A nanobody against BolA-like protein 3 from Strongyloididae

The surface our nanobody covers on BolA-like protein 3 combines a helical face, beta strands and a short connecting loop. The helices offer charged side chains mixed with hydrophobic ones, while one strand offers backbone groups that a binder loop can pair with.

Here is the target: MFRHLSFSLRKLSSQVVTNMEEAVNKVLKESFPKAVKITTEDVSGGCGQHFKIYVESEEFKGKSRIQQHKLVTGALKDYISQWHAVTIDTKAI

And here is the starting nanobody: QVQLVESGGGSVQAGGSLRLSCAASGRTSSIDLMAWFRQAPGKERENVAVISWDDGSTYYAESVKGRFTISRDNAKNTVYLQMNSLKPEDTAVYYCAAFAPRPAGGGYDIYYYYWGQGTQVTVSS

Numbering is sequential along each chain and follows no antibody scheme. All structures are predicted, and each outcome reflects a computed score for the interface, unconfirmed by experiment.

At the start, CDR3 makes most of the contacts. Binder D109 and Y111 pair their backbones with target I88 and V86, and both hydrogen-bond to target H69. Binder F99 rests against target I80 and V86. From the other loops, binder D32 hydrogen-bonds to target T73, and binder D54 forms a salt bridge with target K70. This nanobody is our first running best. Each design makes substitutions in the running best and is compared with it.

1. We begin with F99->I in CDR3, which is inferior by the score. The phenylalanine lies against target I80 and V86, and a shorter, branched side chain may fit that hydrophobic patch less well. The variant cannot be placed reliably, so this is only an inference. We keep the starting nanobody.

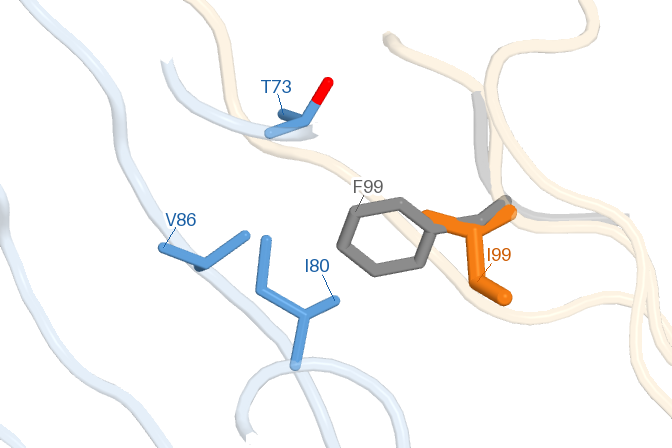
F99->I beside target T73, I80 and V86, with the old side chain gray, the new one orange and target residues blue. Dashes in these pictures mark polar contacts in a single prediction; the discussion ignores those that don't recur across predictions.

2. I110->R and Y111->R together give an inferior score. In the running best, binder I110 touches target T87, while the tyrosine hydrogen-bonds to target H69 and lies against target V86 and I88. Two long, positive side chains may suit this strand poorly, but there is no trustworthy pose, and we cannot separate their effects.

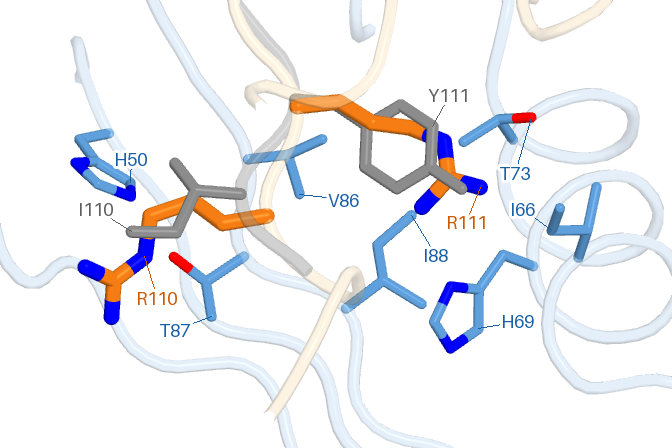
I110->R and Y111->R, laid onto the earlier pose, near target H69, V86, T87 and I88.

3. With G106->D in CDR3, the score is essentially unchanged. The glycine only grazes target R65, and the aspartate finds no stable partner. Placing an acid near an arginine does not guarantee a salt bridge, and the glycine stays.

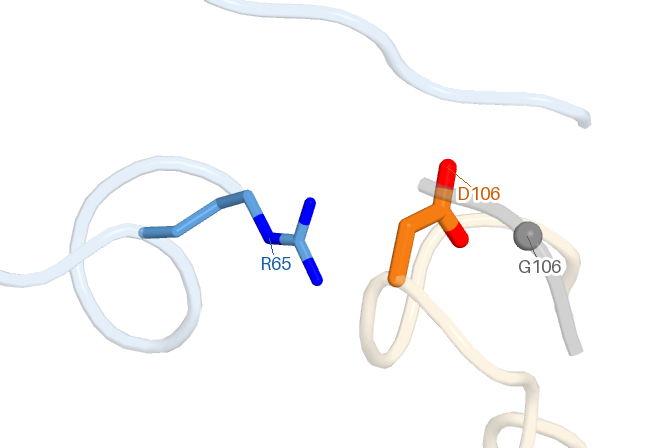
G106->D near target R65, with the old binder laid onto the new pose.

4. Y59->S, in CDR2, scores about level with the running best. The tyrosine brushes target D78 and S81, whereas the serine contacts target K77 and hydrogen-bonds to target D78. These new contacts bring no evident advantage, and the substitution is not kept.

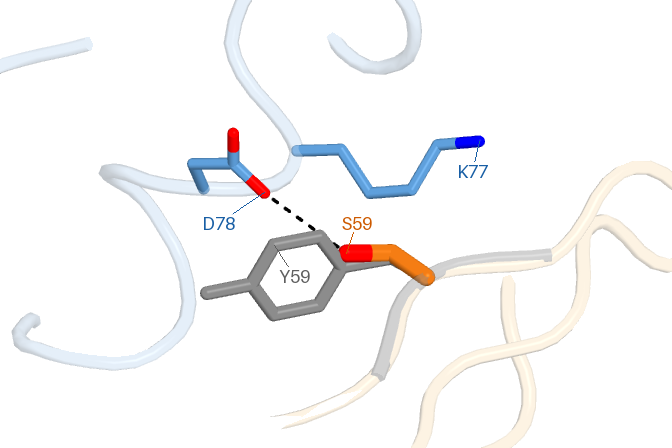
Y59->S near target K77 and D78, with the old binder laid onto the new pose.

5. Combining F99->Y with Y111->R produces a design that is inferior by the score. One substitution adds a hydroxyl to the ring beside target I80 and V86, and the other removes the ring beside target H69. Either could disturb the packing, though the predicted complex is too uncertain to show how.

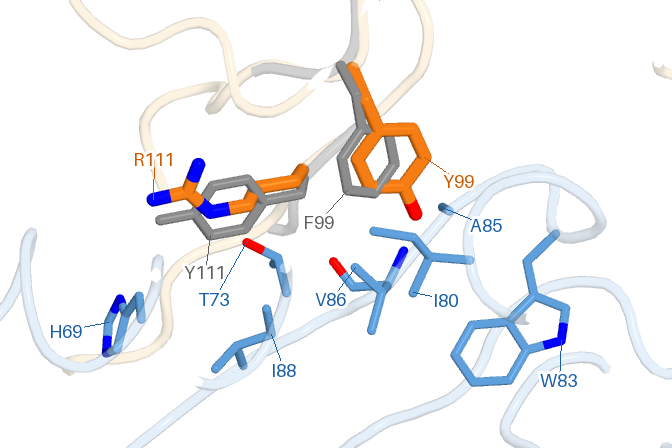
F99->Y and Y111->R among target H69, I80, V86 and I88.

6. Next come Y112->K and Y113->W in CDR3, and the design is far superior by the score. Binder Y113 only skims the target, but the tryptophan settles against target I80 and S81 and hydrogen-bonds to the backbone of target I80 and W83. The lysine loosens the old contact with target A85. Elsewhere, binder L33 reaches target I80, binder G107 gains a backbone hydrogen bond to target R65, and binder Y111 loses its packing against target V86. The indole, a broad ring with a hydrogen-bond donor, plausibly suits this helix end, although neither substitution is tested alone. Both enter the running best.

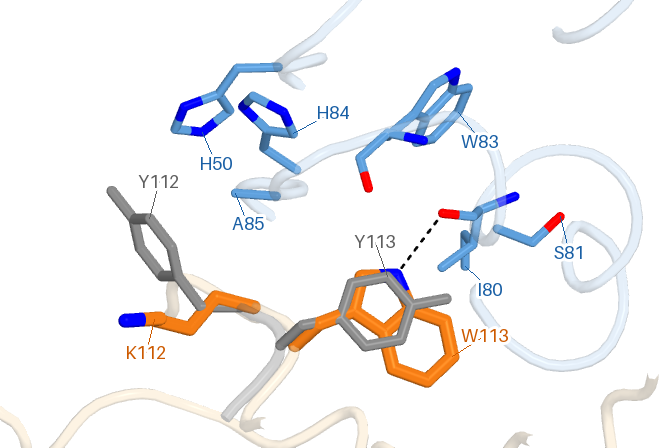
Y112->K and Y113->W beside target I80, S81, W83, H84 and A85.

7. The set S57->E, Y108->L, D109->N and I110->R is far inferior by the score. Binder S57 hardly reaches target K77, but the other three positions line the target strand, and asparagine lacks the charge that binder D109 uses to pair with target R65. Disruption along the strand is a reasonable guess, with no dependable pose to check it against. We keep none of them.

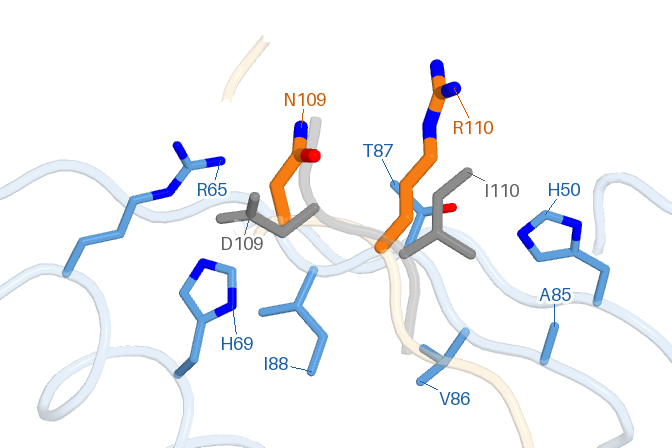
D109->N and I110->R near target R65, H69, T87 and I88.

8. On its own, Y108->S is superior by the score. The tyrosine lies across target K52, T87 and D89, while the serine merely grazes target R65. Binder V50 and Y59 gain contact with target K77. However, the hydrogen bonds from binder G107 to target R65 and from binder D109 to target H69 disappear, and that aspartate approaches the like charge of target D89. A smaller residue may let the nanobody settle differently, but the contacts do not clearly explain the gain. This becomes the running best.

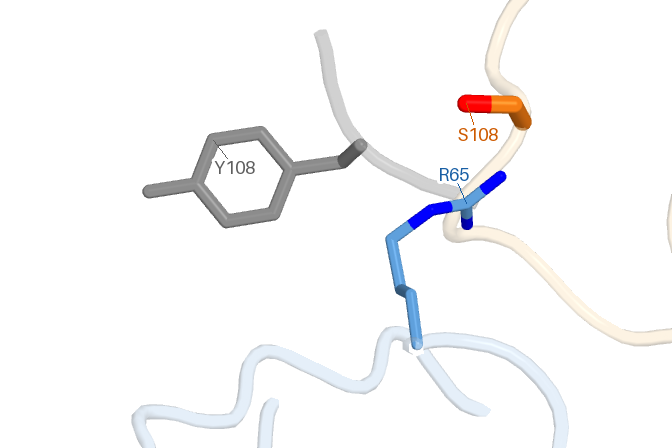
Y108->S near target R65, with the old binder laid onto the new pose.

9. The set F99->L, G107->Y, D109->Y and I110->T earns a superior score. The leucine keeps contact with target I80 but lets go of target V86. Binder Y107 lies against target R65 and makes a backbone hydrogen bond to it, where the glycine has no lasting contact. Binder Y109 trades the salt bridge for packing across target R65, I66 and H69, preserves the strand pairing, and removes the negative charge near target D89. Binder T110 hydrogen-bonds to target T87 in place of the isoleucine's packing. Aromatic rings often sit well against arginine, which may contribute, but the credit belongs to the group. All four are carried forward.

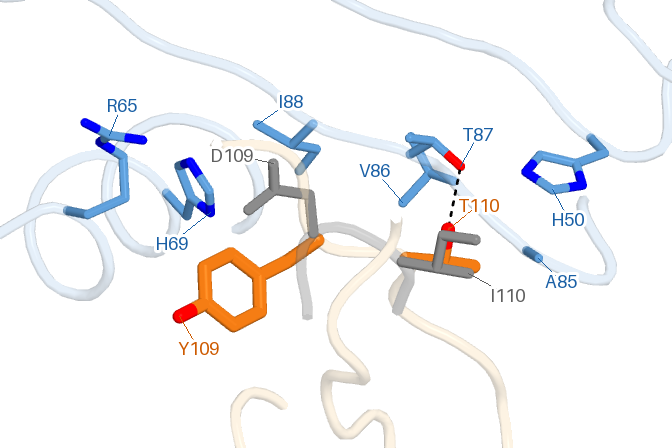
D109->Y and I110->T beside target R65, H69, T87 and I88.

10. In CDR1, L33->I is inferior by the score. The isoleucine retains the leucine's contact with target K77 and also touches target T73, which gains packing from binder Y111 and loses it from binder D32. Branching closer to the backbone may unsettle this neighborhood, and the leucine stays.

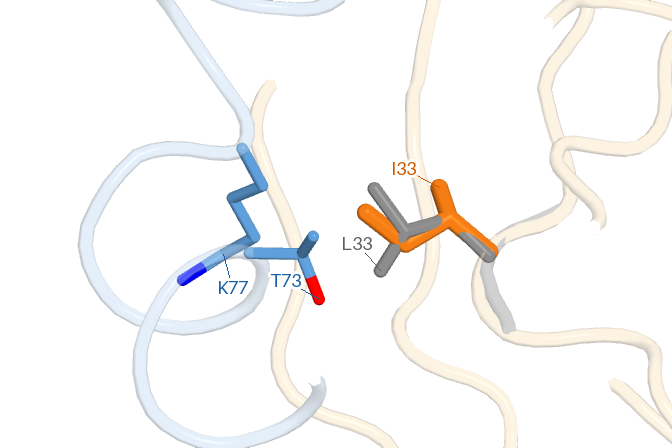
L33->I beside target T73 and K77.

11. With Y59->R, L99->G, Y109->D and T110->S, the score is far inferior. In the running best, these positions meet target K77 and D78, target I80, the helix around target R65, and target T87, respectively. Removing so much packing surface probably hurts, but no reliable complex emerges, and we cannot single out one substitution.

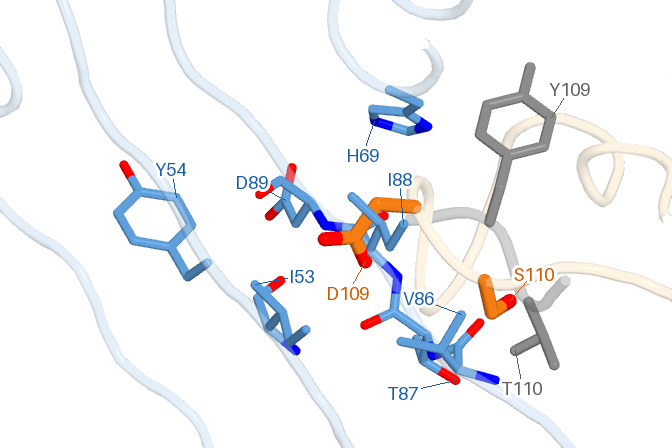
Y109->D and T110->S, laid onto the earlier pose, near target H69, T87, I88 and D89.

12. Now we take P101->I with A104->Y, a CDR3 pair that is inferior by the score. The proline has no persistent target contact, and the isoleucine only brushes target I66. The tyrosine loses the alanine's faint touch on target T87. Binder W113 gains contacts with target H84, while binder Y107 stops packing against target R65. These indirect changes suggest an altered loop shape, and we keep neither substitution.

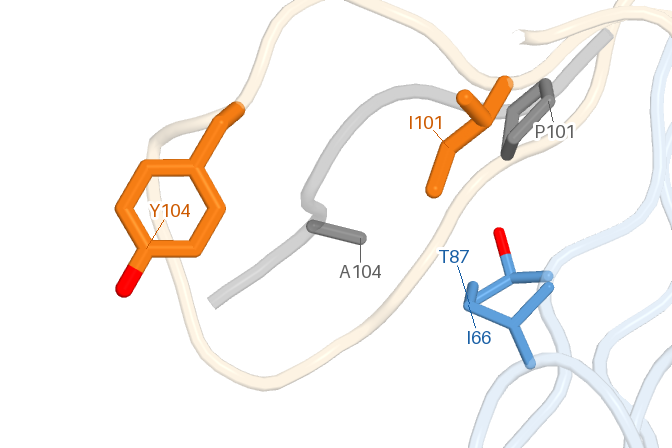
P101->I and A104->Y with target I66 and T87.

13. Y107->N together with W113->P proves far inferior by the score. The asparagine hydrogen-bonds to the backbone of target T90, replacing the tyrosine's contacts with target R65. Proline, with neither a broad ring nor a hydrogen-bond donor, only skims the tryptophan's site around target I80 and W83. The nanobody shifts, and binder D32 and L33 lose target T73 and K77. Losing the indole is a plausible cause, although this design does not isolate it.

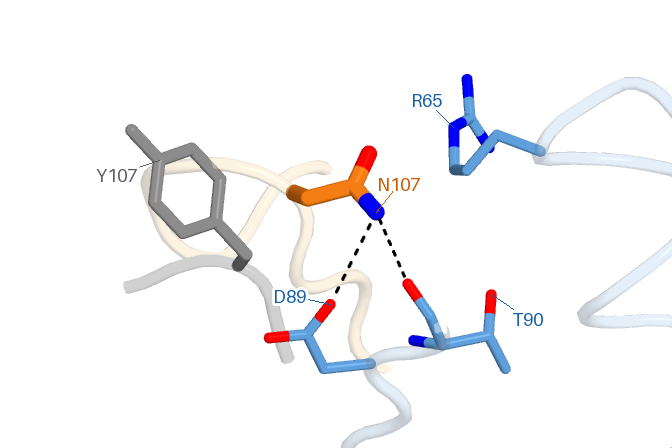
Y107->N near target R65, D89 and T90.

14. For S57->T, Y59->E, L99->T and Y107->F, we get a far inferior score. Binder position 57 loses its hydrogen bond to target K77, and the glutamate still touches that lysine but no longer target D78. Binder T99 leaves target I80. The phenylalanine stays against target R65, without the backbone hydrogen bond. Binder D32, L33 and N47 also lose packing, though binder Y111 and W113 gain contacts. The pattern suggests a general loosening from the helical face.

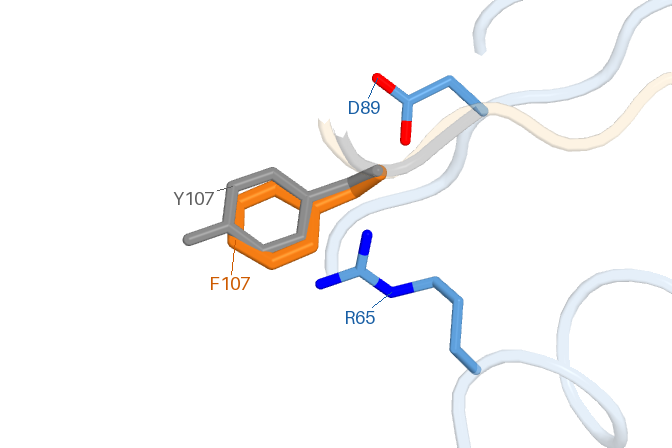
Y107->F beside target R65 and D89.

15. Y107->W leaves the score about where it is. Like the tyrosine, the tryptophan rests on target R65 and makes the backbone hydrogen bond, although binder Y109 loses its contact with that arginine. Either ring appears to serve here, and the running best keeps tyrosine.

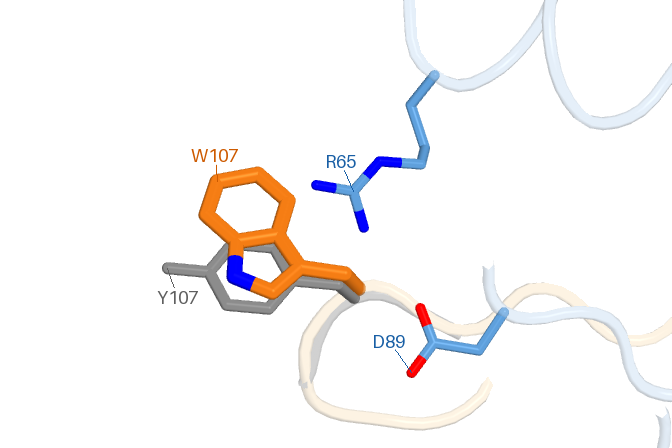
Y107->W beside target R65 and D89.

16. In CDR2, D55->S makes no appreciable difference to the score. Neither residue holds a contact with the target, which probably explains the tolerance. Binder Y109 again slips off target R65 without evident cost, and the aspartate stays.

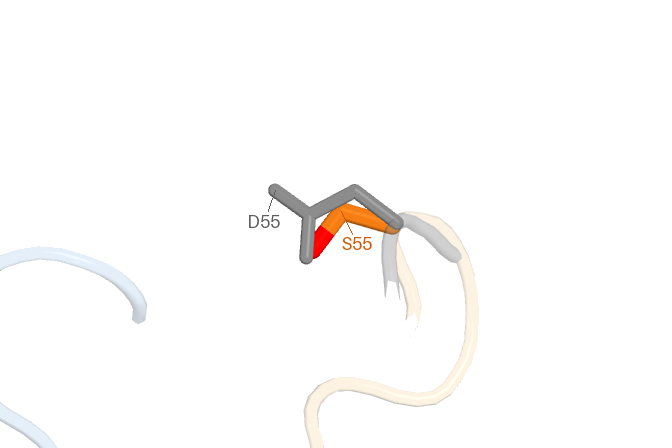
D55->S, with no target residue close enough to be drawn.

17. P101->I, this time alone, is inferior by the score. Again the isoleucine grazes target I66, where proline makes no regular contact, and binder W113 gains packing and a backbone hydrogen bond with target H84. So this substitution can lower the score without A104->Y. The contacts do not explain why, though proline's rigidity may help shape CDR3.

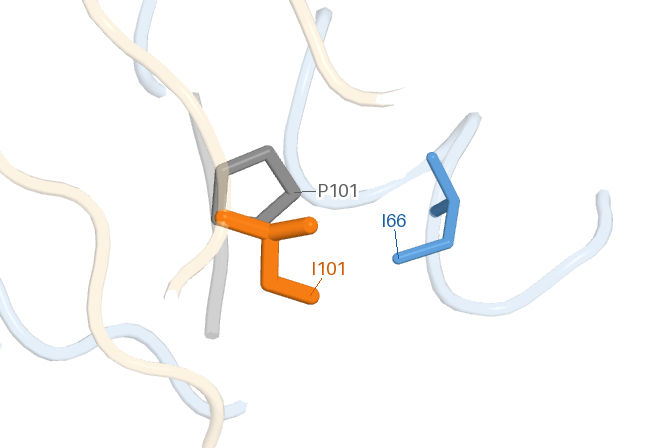
P101->I near target I66.

The overall best is design 9, which is far superior to the start by the score and has a confidently predicted interface. It carries F99->L, G107->Y, Y108->S, D109->Y, I110->T, Y112->K and Y113->W, all in CDR3.

Here is its sequence: QVQLVESGGGSVQAGGSLRLSCAASGRTSSIDLMAWFRQAPGKERENVAVISWDDGSTYYAESVKGRFTISRDNAKNTVYLQMNSLKPEDTAVYYCAALAPRPAGGYSYTYKWYWGQGTQVTVSS

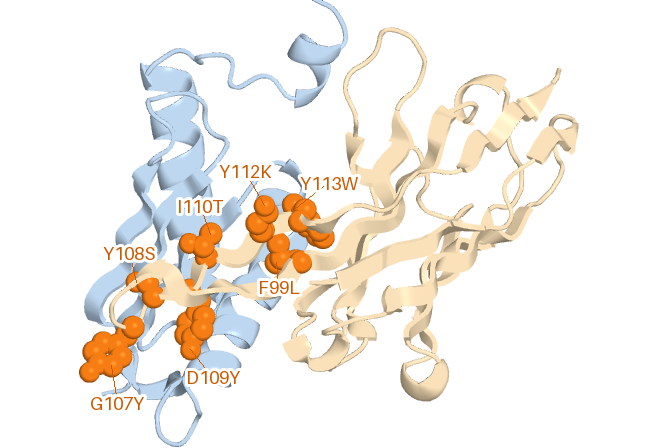
The final complex, with the target pale blue, the binder pale orange and side chains that differ from the start as orange spheres.

What does this target want from a binder? The predictions favor a CDR3 that pairs its backbone with target V86 and I88 while laying aromatic rings on the neighboring helices. That means tyrosines at binder 109 and 111 around target H69, tyrosine or tryptophan at binder 107 against target R65, and tryptophan at binder 113 beside target I80 and S81. They also favor a small serine over tyrosine at binder 108. The best design adds a hydrophobic leucine at binder 99 for target I80 and a hydrogen-bonding threonine at binder 110 for target T87, although these, like most of the rings, are supported only in combination. Outside CDR3, binder D32, L33, D54, S57 and Y59 supply polar contacts and packing along target K70, T73, K77 and D78.

The predictions disfavor isoleucine at binder 33, 99 or 101, as well as combinations that put arginine at binder 110 or 111, glycine or threonine at binder 99, or proline at binder 113. Extra contacts alone are a poor guide to predicted binding: the favored designs keep the strand paired and the helical face covered at the same time.